Fitting a helical minibinder to an acyloxyacyl hydrolase

This site mixes greasy side chains with polar and charged ones, so a binder has to displace water from the first kind without leaving the second unpartnered. The target is an acyloxyacyl hydrolase from Thalassotalea euphylliae, possibly just one domain of it, and the binder has 71 residues. All structures and binding effects here are inferred by computation, and none has been measured.

Target sequence: MKNSKRLALPSTLLAMSVISSVMSPLSIADTFTGQTASIGVSNWGIFDSSTTEAFFVQYDYHTLATLYDVKPTLMFMSDVDGNQYYALGANRYWQVTPNITAGFGFSAGYLKHTEELGDNIEFYSRFIARYHFNAEQAVKFEFGHISNAGFGDINPGSENVALSYEWSF

Starting binder: MKEQFFGFLDVVEALFGDLIKDDPEFLRKFNELLQKTREELEKAPEEEAIKVFRSFMNNFNFLPVEDLLER

Modelled complex:
């Protein structure tokens, strides 16, 4: 027990913390139940031999208690090669600690590819960690995956990490 | 990498399972995908783990659409 290295536990601790938070009747993150806007950067292809960088803006609507407590989301993303993604989806957040929320988001959208014909419908799933500076401002980390998910030619997809600034208004 | 992917699946199970907990048909499909993925990941060599993970994410991205089509 004096060997205090617990490297295999970080994901388990995060999962247990998230489970505890969603069992709460109210979470502190529910105070972000109003509209939010985000601007950020993303790095795509993190598991591939080449990567691309993108910026994105995102808008979350008010939390809809009648629809899984999700916030409807609009998203625009553009990479350095000029490819653009326009999407509609939802984000859902759970309180982990007083200043940290975890989240999951899902979007369906249109990927416009500047270099080739083959614009298509792409689905973007993301897992979110959000650090709240105060009741109105946060930073978000995202880990996500985009693929066409069977609406056309089979693609292996791509994974990203993202960092954004979010403010409530 | 396999250890991290197993941990990731545990997080997905906790978050998405809670999101859809009141929808038993959707929850069943999700749990089946998770179980299949864990079995494949356990068998996979370390260098193949990324392929198992990517397959999971592709199927997970389609899961909401698949669920709607089957209702």
């Amino acid at each position: 027990m004096k060997n205090s290295k617990r490297l295999a536990l970080p994901s388990t601790l995060l999962a247990m913390s998230v489970i505890s938070s969603v069992m709460s009747p109210l979470s502190i993150a529910d105070t972000f139940t109003g509209q939010t806007a985000s601007i950020g950067v993303s790095n795509w292809g993190i598991f591939d031999s080449s990567t691309t960088e993108a910026f994105f803006v995102q808008y979350d609507y008010h939390t809809l208690a009648t629809l899984y407590d999700v916030k409807p989301t609009l998203m625009f993303m553009s990479d350095v090669d000029g490819n653009q993604y326009y999407a509609l989806g939802a984000n859902r957040y759970w309180q982990v600690t007083p200043n940290i929320t975890a989240g999951f988001g899902f979007s369906a959208g249109y990927l416009k590819h500047t270099e080739e014909l083959g614009d298509n419908i792409e689905f973007y799933s993301r897992f979110i960690a959000r650090y709240h500076f105060n009741a109105e401002q946060a930073v978000k980390f995202e880990f996500g995956h985009i693929s066409n998910a069977g609406f056309g030619d089979i693609n292996p997809g791509s994974e990203n990490v993202a960092l954004s600034y979010e403010w409530s208004f | 990498m396999k250890e991290q992917f197993f941990g990731f699946l545990d997080v997905v199970e906790a978050l998405f399972g809670d999101l859809i907990k009141d929808d038993p048909e959707f929850l069943r499909k999700f749990n089946e995908l998770l179980q299949k993925t864990r079995e494949e990941l356990e068998k996979a060599p370390e260098e193949e783990a990324i392929k198992v993970f990517r397959s999971f994410m592709n199927n997970f991205n389609f899961l909401p659409v698949e669920d709607l089509l089957e209702r």

Each design makes one or more changes to the best design so far, always in the binder. At first that is the starting sequence, which the modelling cannot place on the target with confidence, so its residues have no known partners.

The first design makes D18R, reversing a charge in helix 1. Following D18R, the complex shows essentially unchanged predicted binding. The binder's position remains uncertain, which leaves little to learn about either charge, and D18 stays.

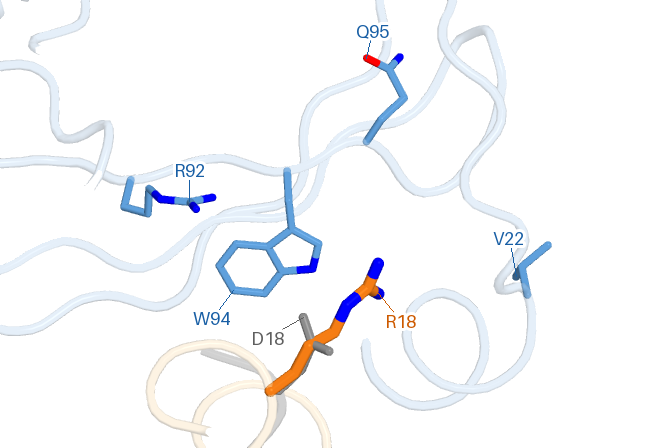
D18R near target V22, R92, W94 and Q95, with the old side chain gray, the new one orange and target residues blue. Each close-up shows one of several predicted models, with close polar atoms joined by dashes; the discussion ignores those that don't recur across predictions.

Next, M57R replaces a flexible, nonpolar side chain in helix 3 with a charged one. Should M57R be adopted, the target is expected to be held more weakly. Arginine is costly to bury, but without a reliable placement that explanation is a guess. M57 is kept.

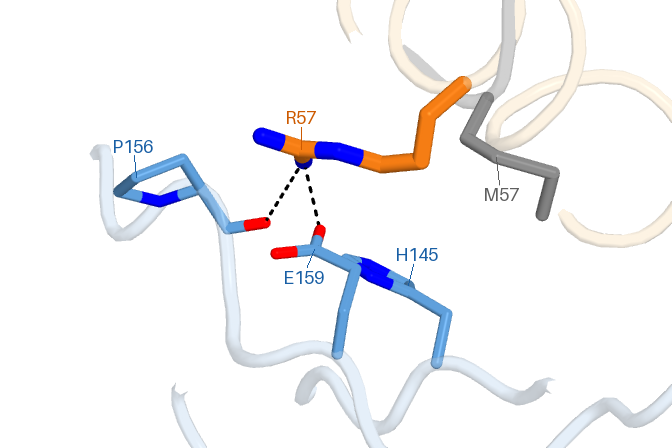
M57R near target H145, P156 and E159, with the old binder overlaid on the new pose.

Another design combines E3Q and L15G in helix 1 with N58W in helix 3, none at a position with known contacts. In summary, the three make a predicted setback. The binder still has no settled position. Glycine may loosen the helix, though the effect cannot be separated from the others, and all are dropped.

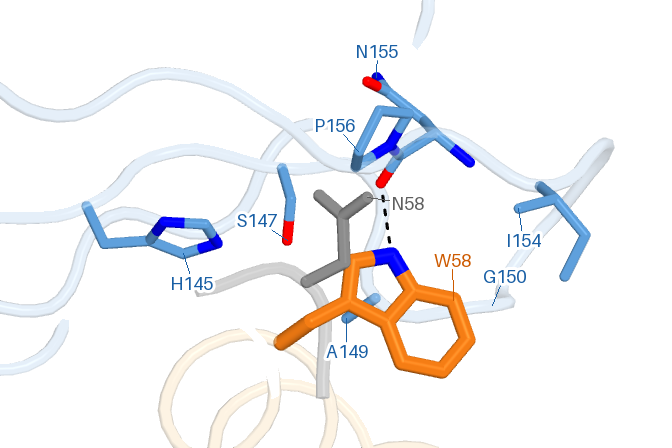
N58W among target H145, S147, A149, G150, I154, N155 and P156.

E3F in helix 1, with R54W and M57L in helix 3, trades two charges for aromatic rings and a methionine for a branched side chain. Following these changes, modelled binding is impaired. The extra hydrophobic surface brings no definite docking site, and the starting sequence stands.

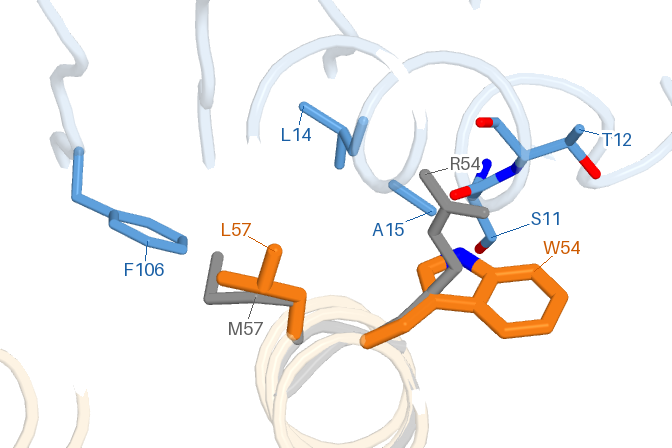
R54W and M57L near target S11, T12, L14, A15 and F106, with the old binder overlaid on the new pose.

G7W and V12M add bulk to helix 1, while R54N removes a charge from helix 3. If this set is adopted, a weaker hold is predicted. Again there are no trustworthy contacts to explain the result, and the set is left behind.

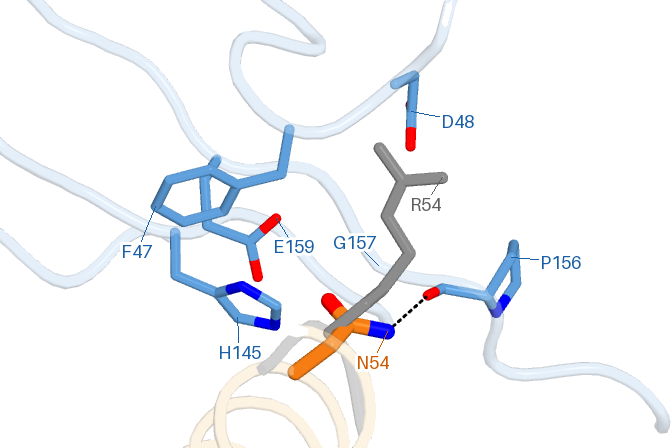
R54N near target F47, D48, H145, P156, G157 and E159.

F8I and V12A shrink two side chains in helix 1, and N61D turns an amide in helix 3 into an acid, still with no established partners. The summary for this trio is a predicted improvement, and it becomes the best design so far. The binder now takes a defined position. Its I8 lies against target F127 and F143, A12 meets F127, and D61 hydrogen-bonds to target S125 and S147. Smaller side chains may let the helix approach the rings, and a carboxylate is a good acceptor for serine hydroxyls, but no single change can be credited.

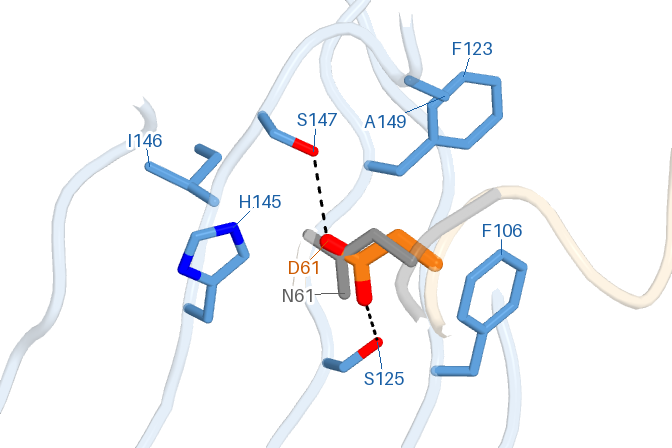
N61D among target F106, F123, S125, H145, I146, S147 and A149.

On this new base come E3D, L19Q and R54Q. In helix 1, E3 has no consistent partner and L19 leans on target Y68. In helix 3, R54 forms salt bridges with target D48 and E159 and rests against P156. Following these changes, predicted binding is severely impaired, and the placement becomes uncertain. Losing the charge pairing, the leucine contact or both could be responsible. None is kept.

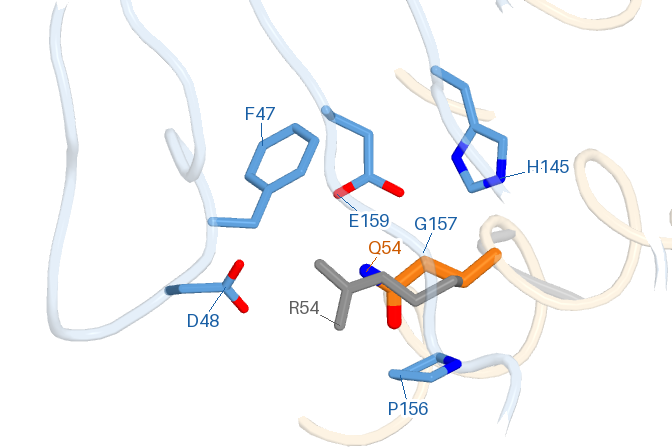
R54Q near target F47, D48, H145, P156, G157 and E159, overlaid on the earlier design's pose.

F60M alters a helix 3 ring that sits against target F104. Should it be adopted, the target is expected to be held far more weakly. The model no longer settles on an arrangement. Methionine is also hydrophobic, so the rigid, flat face of phenylalanine is probably what matters, and F60 stays.

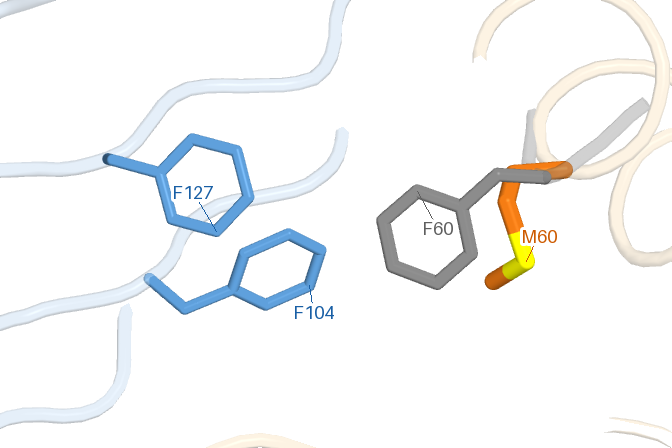
F60M near target F104 and F127, overlaid on the earlier design's pose.

E39D changes a helix 2 residue with no regular target contact. It comes with I50T and R54N in helix 3, where I50 touches target F47 and R54 pairs with target D48 and E159. Taken together, these are a large predicted setback. The docking is no longer dependable, plausibly because a greasy contact and a positive charge go at once, and the changes are discarded.

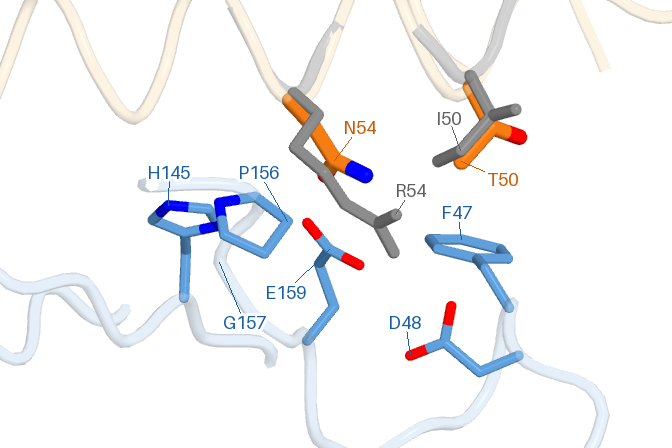
R54N and I50T near target F47, D48, H145, P156, G157 and E159, overlaid on the earlier design's pose.

F62Y adds a hydroxyl to a helix 3 ring that contacts target A149 and F151. Following F62Y, computed binding is impaired and the binder's position is in doubt. These nonpolar side chains may offer the hydroxyl nothing in return for the water it gives up. F62 remains.

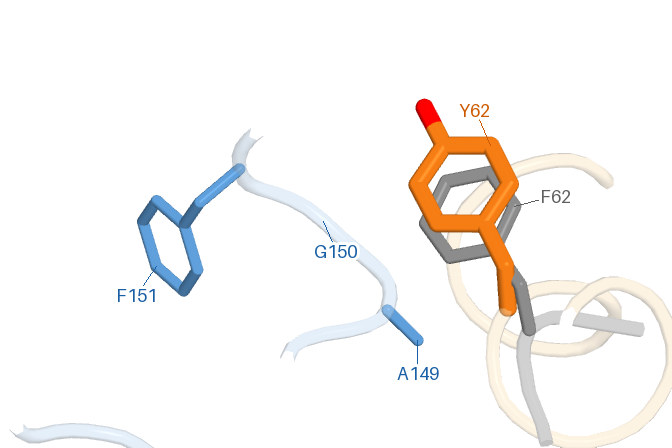
F62Y beside target A149, G150 and F151.

K21Y changes a loop residue that has no lasting contact with the target. With K21Y adopted, a much weaker hold is predicted, and the complex loses its defined arrangement. The contacts do not explain this result. K21 is retained.

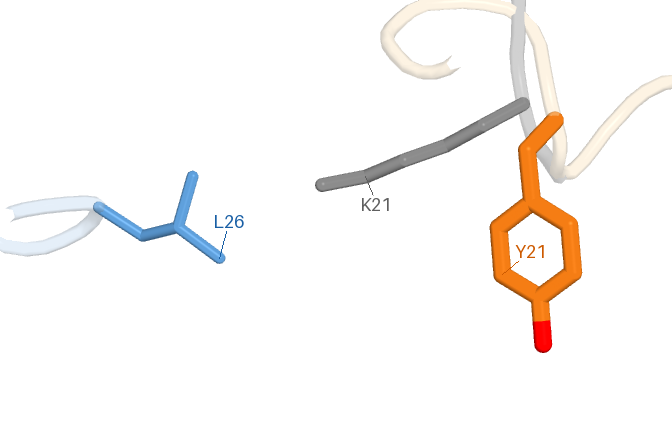
K21Y near target L26, overlaid on the earlier design's pose.

D18E lengthens the helix 1 acid that now hydrogen-bonds to target W94. The summary for D18E is a large predicted setback, with no reliable placement. The charge is the same, so the extra methylene may put the carboxylate out of register with the indole NH. Arginine was neutral here, but in a binder with no established bond to lose. D18 stays.

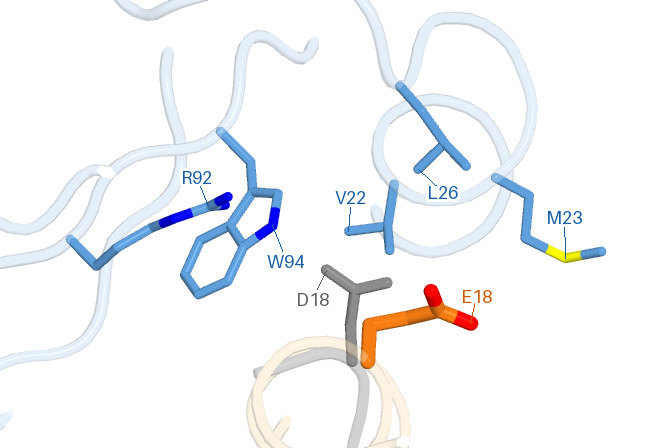
D18E near target V22, M23, L26, R92 and W94, overlaid on the earlier design's pose.

R54T, made alone, replaces the helix 3 arginine that reaches target D48, E159 and P156. Following R54T, predicted binding is sharply impaired and the binder cannot be located with confidence. Threonine is short and neutral, so lost salt bridges are the likely cause. That would also fit the combined designs containing Q54 or N54. R54 is kept.

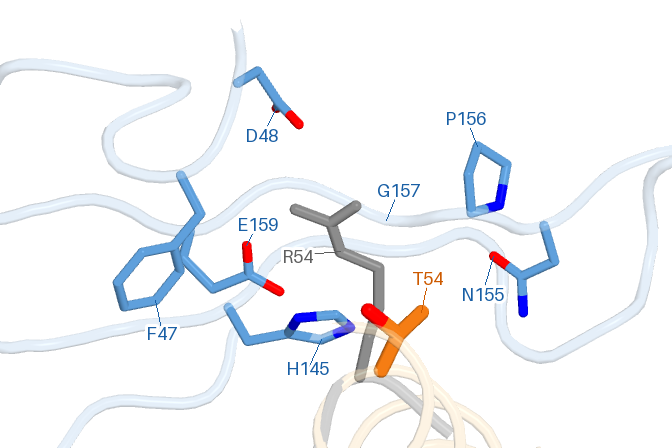
R54T near target F47, D48, H145, N155, P156, G157 and E159, overlaid on the earlier design's pose.

P64I replaces a helix 3 proline that has no steady partner on the target. Should it be adopted, the target is expected to be held far more tightly, and this becomes the best design so far. I64 nestles against target F104 and F106. Binder D61 gains contact with target F106 and A149, and binder V65 with F106, while R54 loses its contact with target P156. Isoleucine probably fills space beside the rings, and restoring a backbone NH may also let the helix lie better along the target.

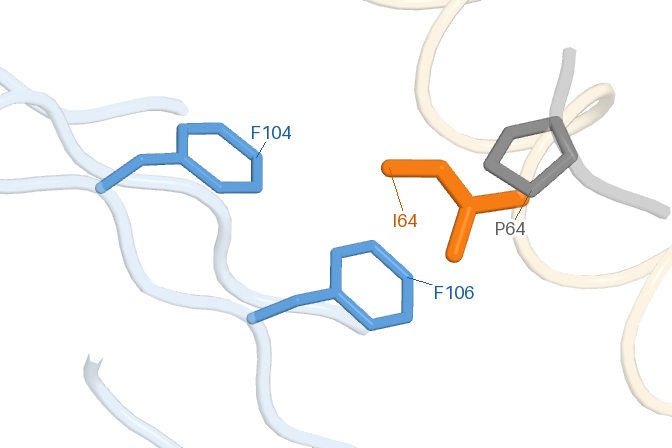
P64I beside target F104 and F106.

M57F enlarges a helix 3 side chain that lies against target F127 and H145. In summary, M57F is a predicted setback. The ring keeps those partners and adds target F143, and binder L68 reaches target F106, so the contacts alone do not explain the loss. Methionine may adapt to this space better than a rigid ring, and it stays.

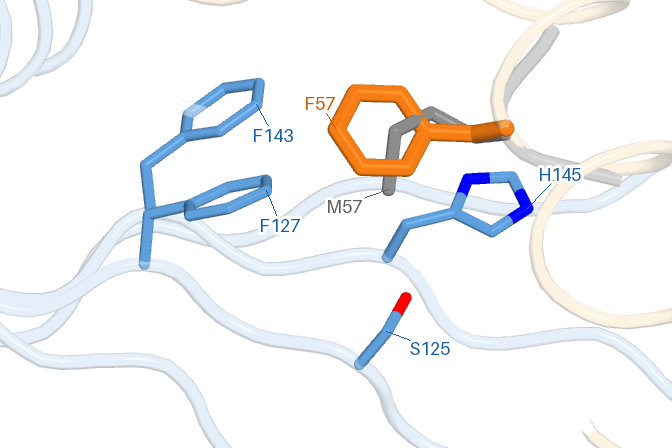
M57F among target S125, F127, F143 and H145.

G7S adds a small side chain in helix 1, where glycine only grazes target S20. Following G7S, modelled binding is about the same. Serine also just brushes S20, which suggests room for a small group but little to gain from it. G7 is retained.

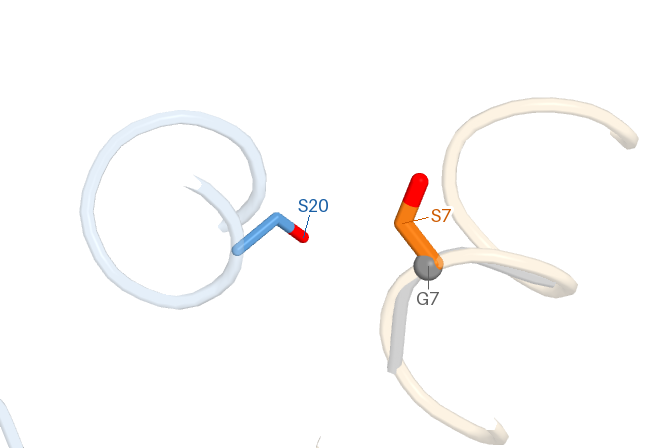
G7S near target S20.

The best design overall carries F8I, V12A, N61D and P64I. It is predicted to bind far better than the start, with a confidently modelled interface.

Final binder: MKEQFFGILDVAEALFGDLIKDDPEFLRKFNELLQKTREELEKAPEEEAIKVFRSFMNNFDFLIVEDLLER

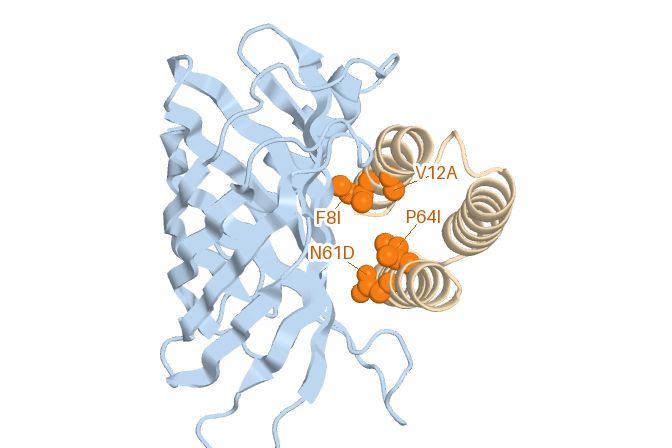
The whole final complex, with the target pale blue, the binder pale orange and side chains that differ from the start as orange spheres.

The predictions favor a binder that covers the target's aromatic strands with well-fitted hydrophobic side chains from helices 1 and 3. Binder I8, A12 and M57 meet target F127, with I8 also reaching F143. Binder F60 and I64 cover target F104, I64 and V65 cover F106, and F62 rests on A149. Single changes support phenylalanine at 60 and 62, methionine at 57, and isoleucine over proline at 64. The small side chains at 8 and 12 are supported only together with D61.

Around that core, the models favor polar groups with the right reach: binder R54 for target D48 and E159, the short acid D18 for target W94, and D61 for target S125 and S147. They argue against a short neutral residue at 54, a longer acid at 18, a hydroxyl on the ring at 62, a ring at 57 and, for reasons unknown, tyrosine at 21. Added contacts or added hydrophobic surface do not by themselves improve predicted binding to this target.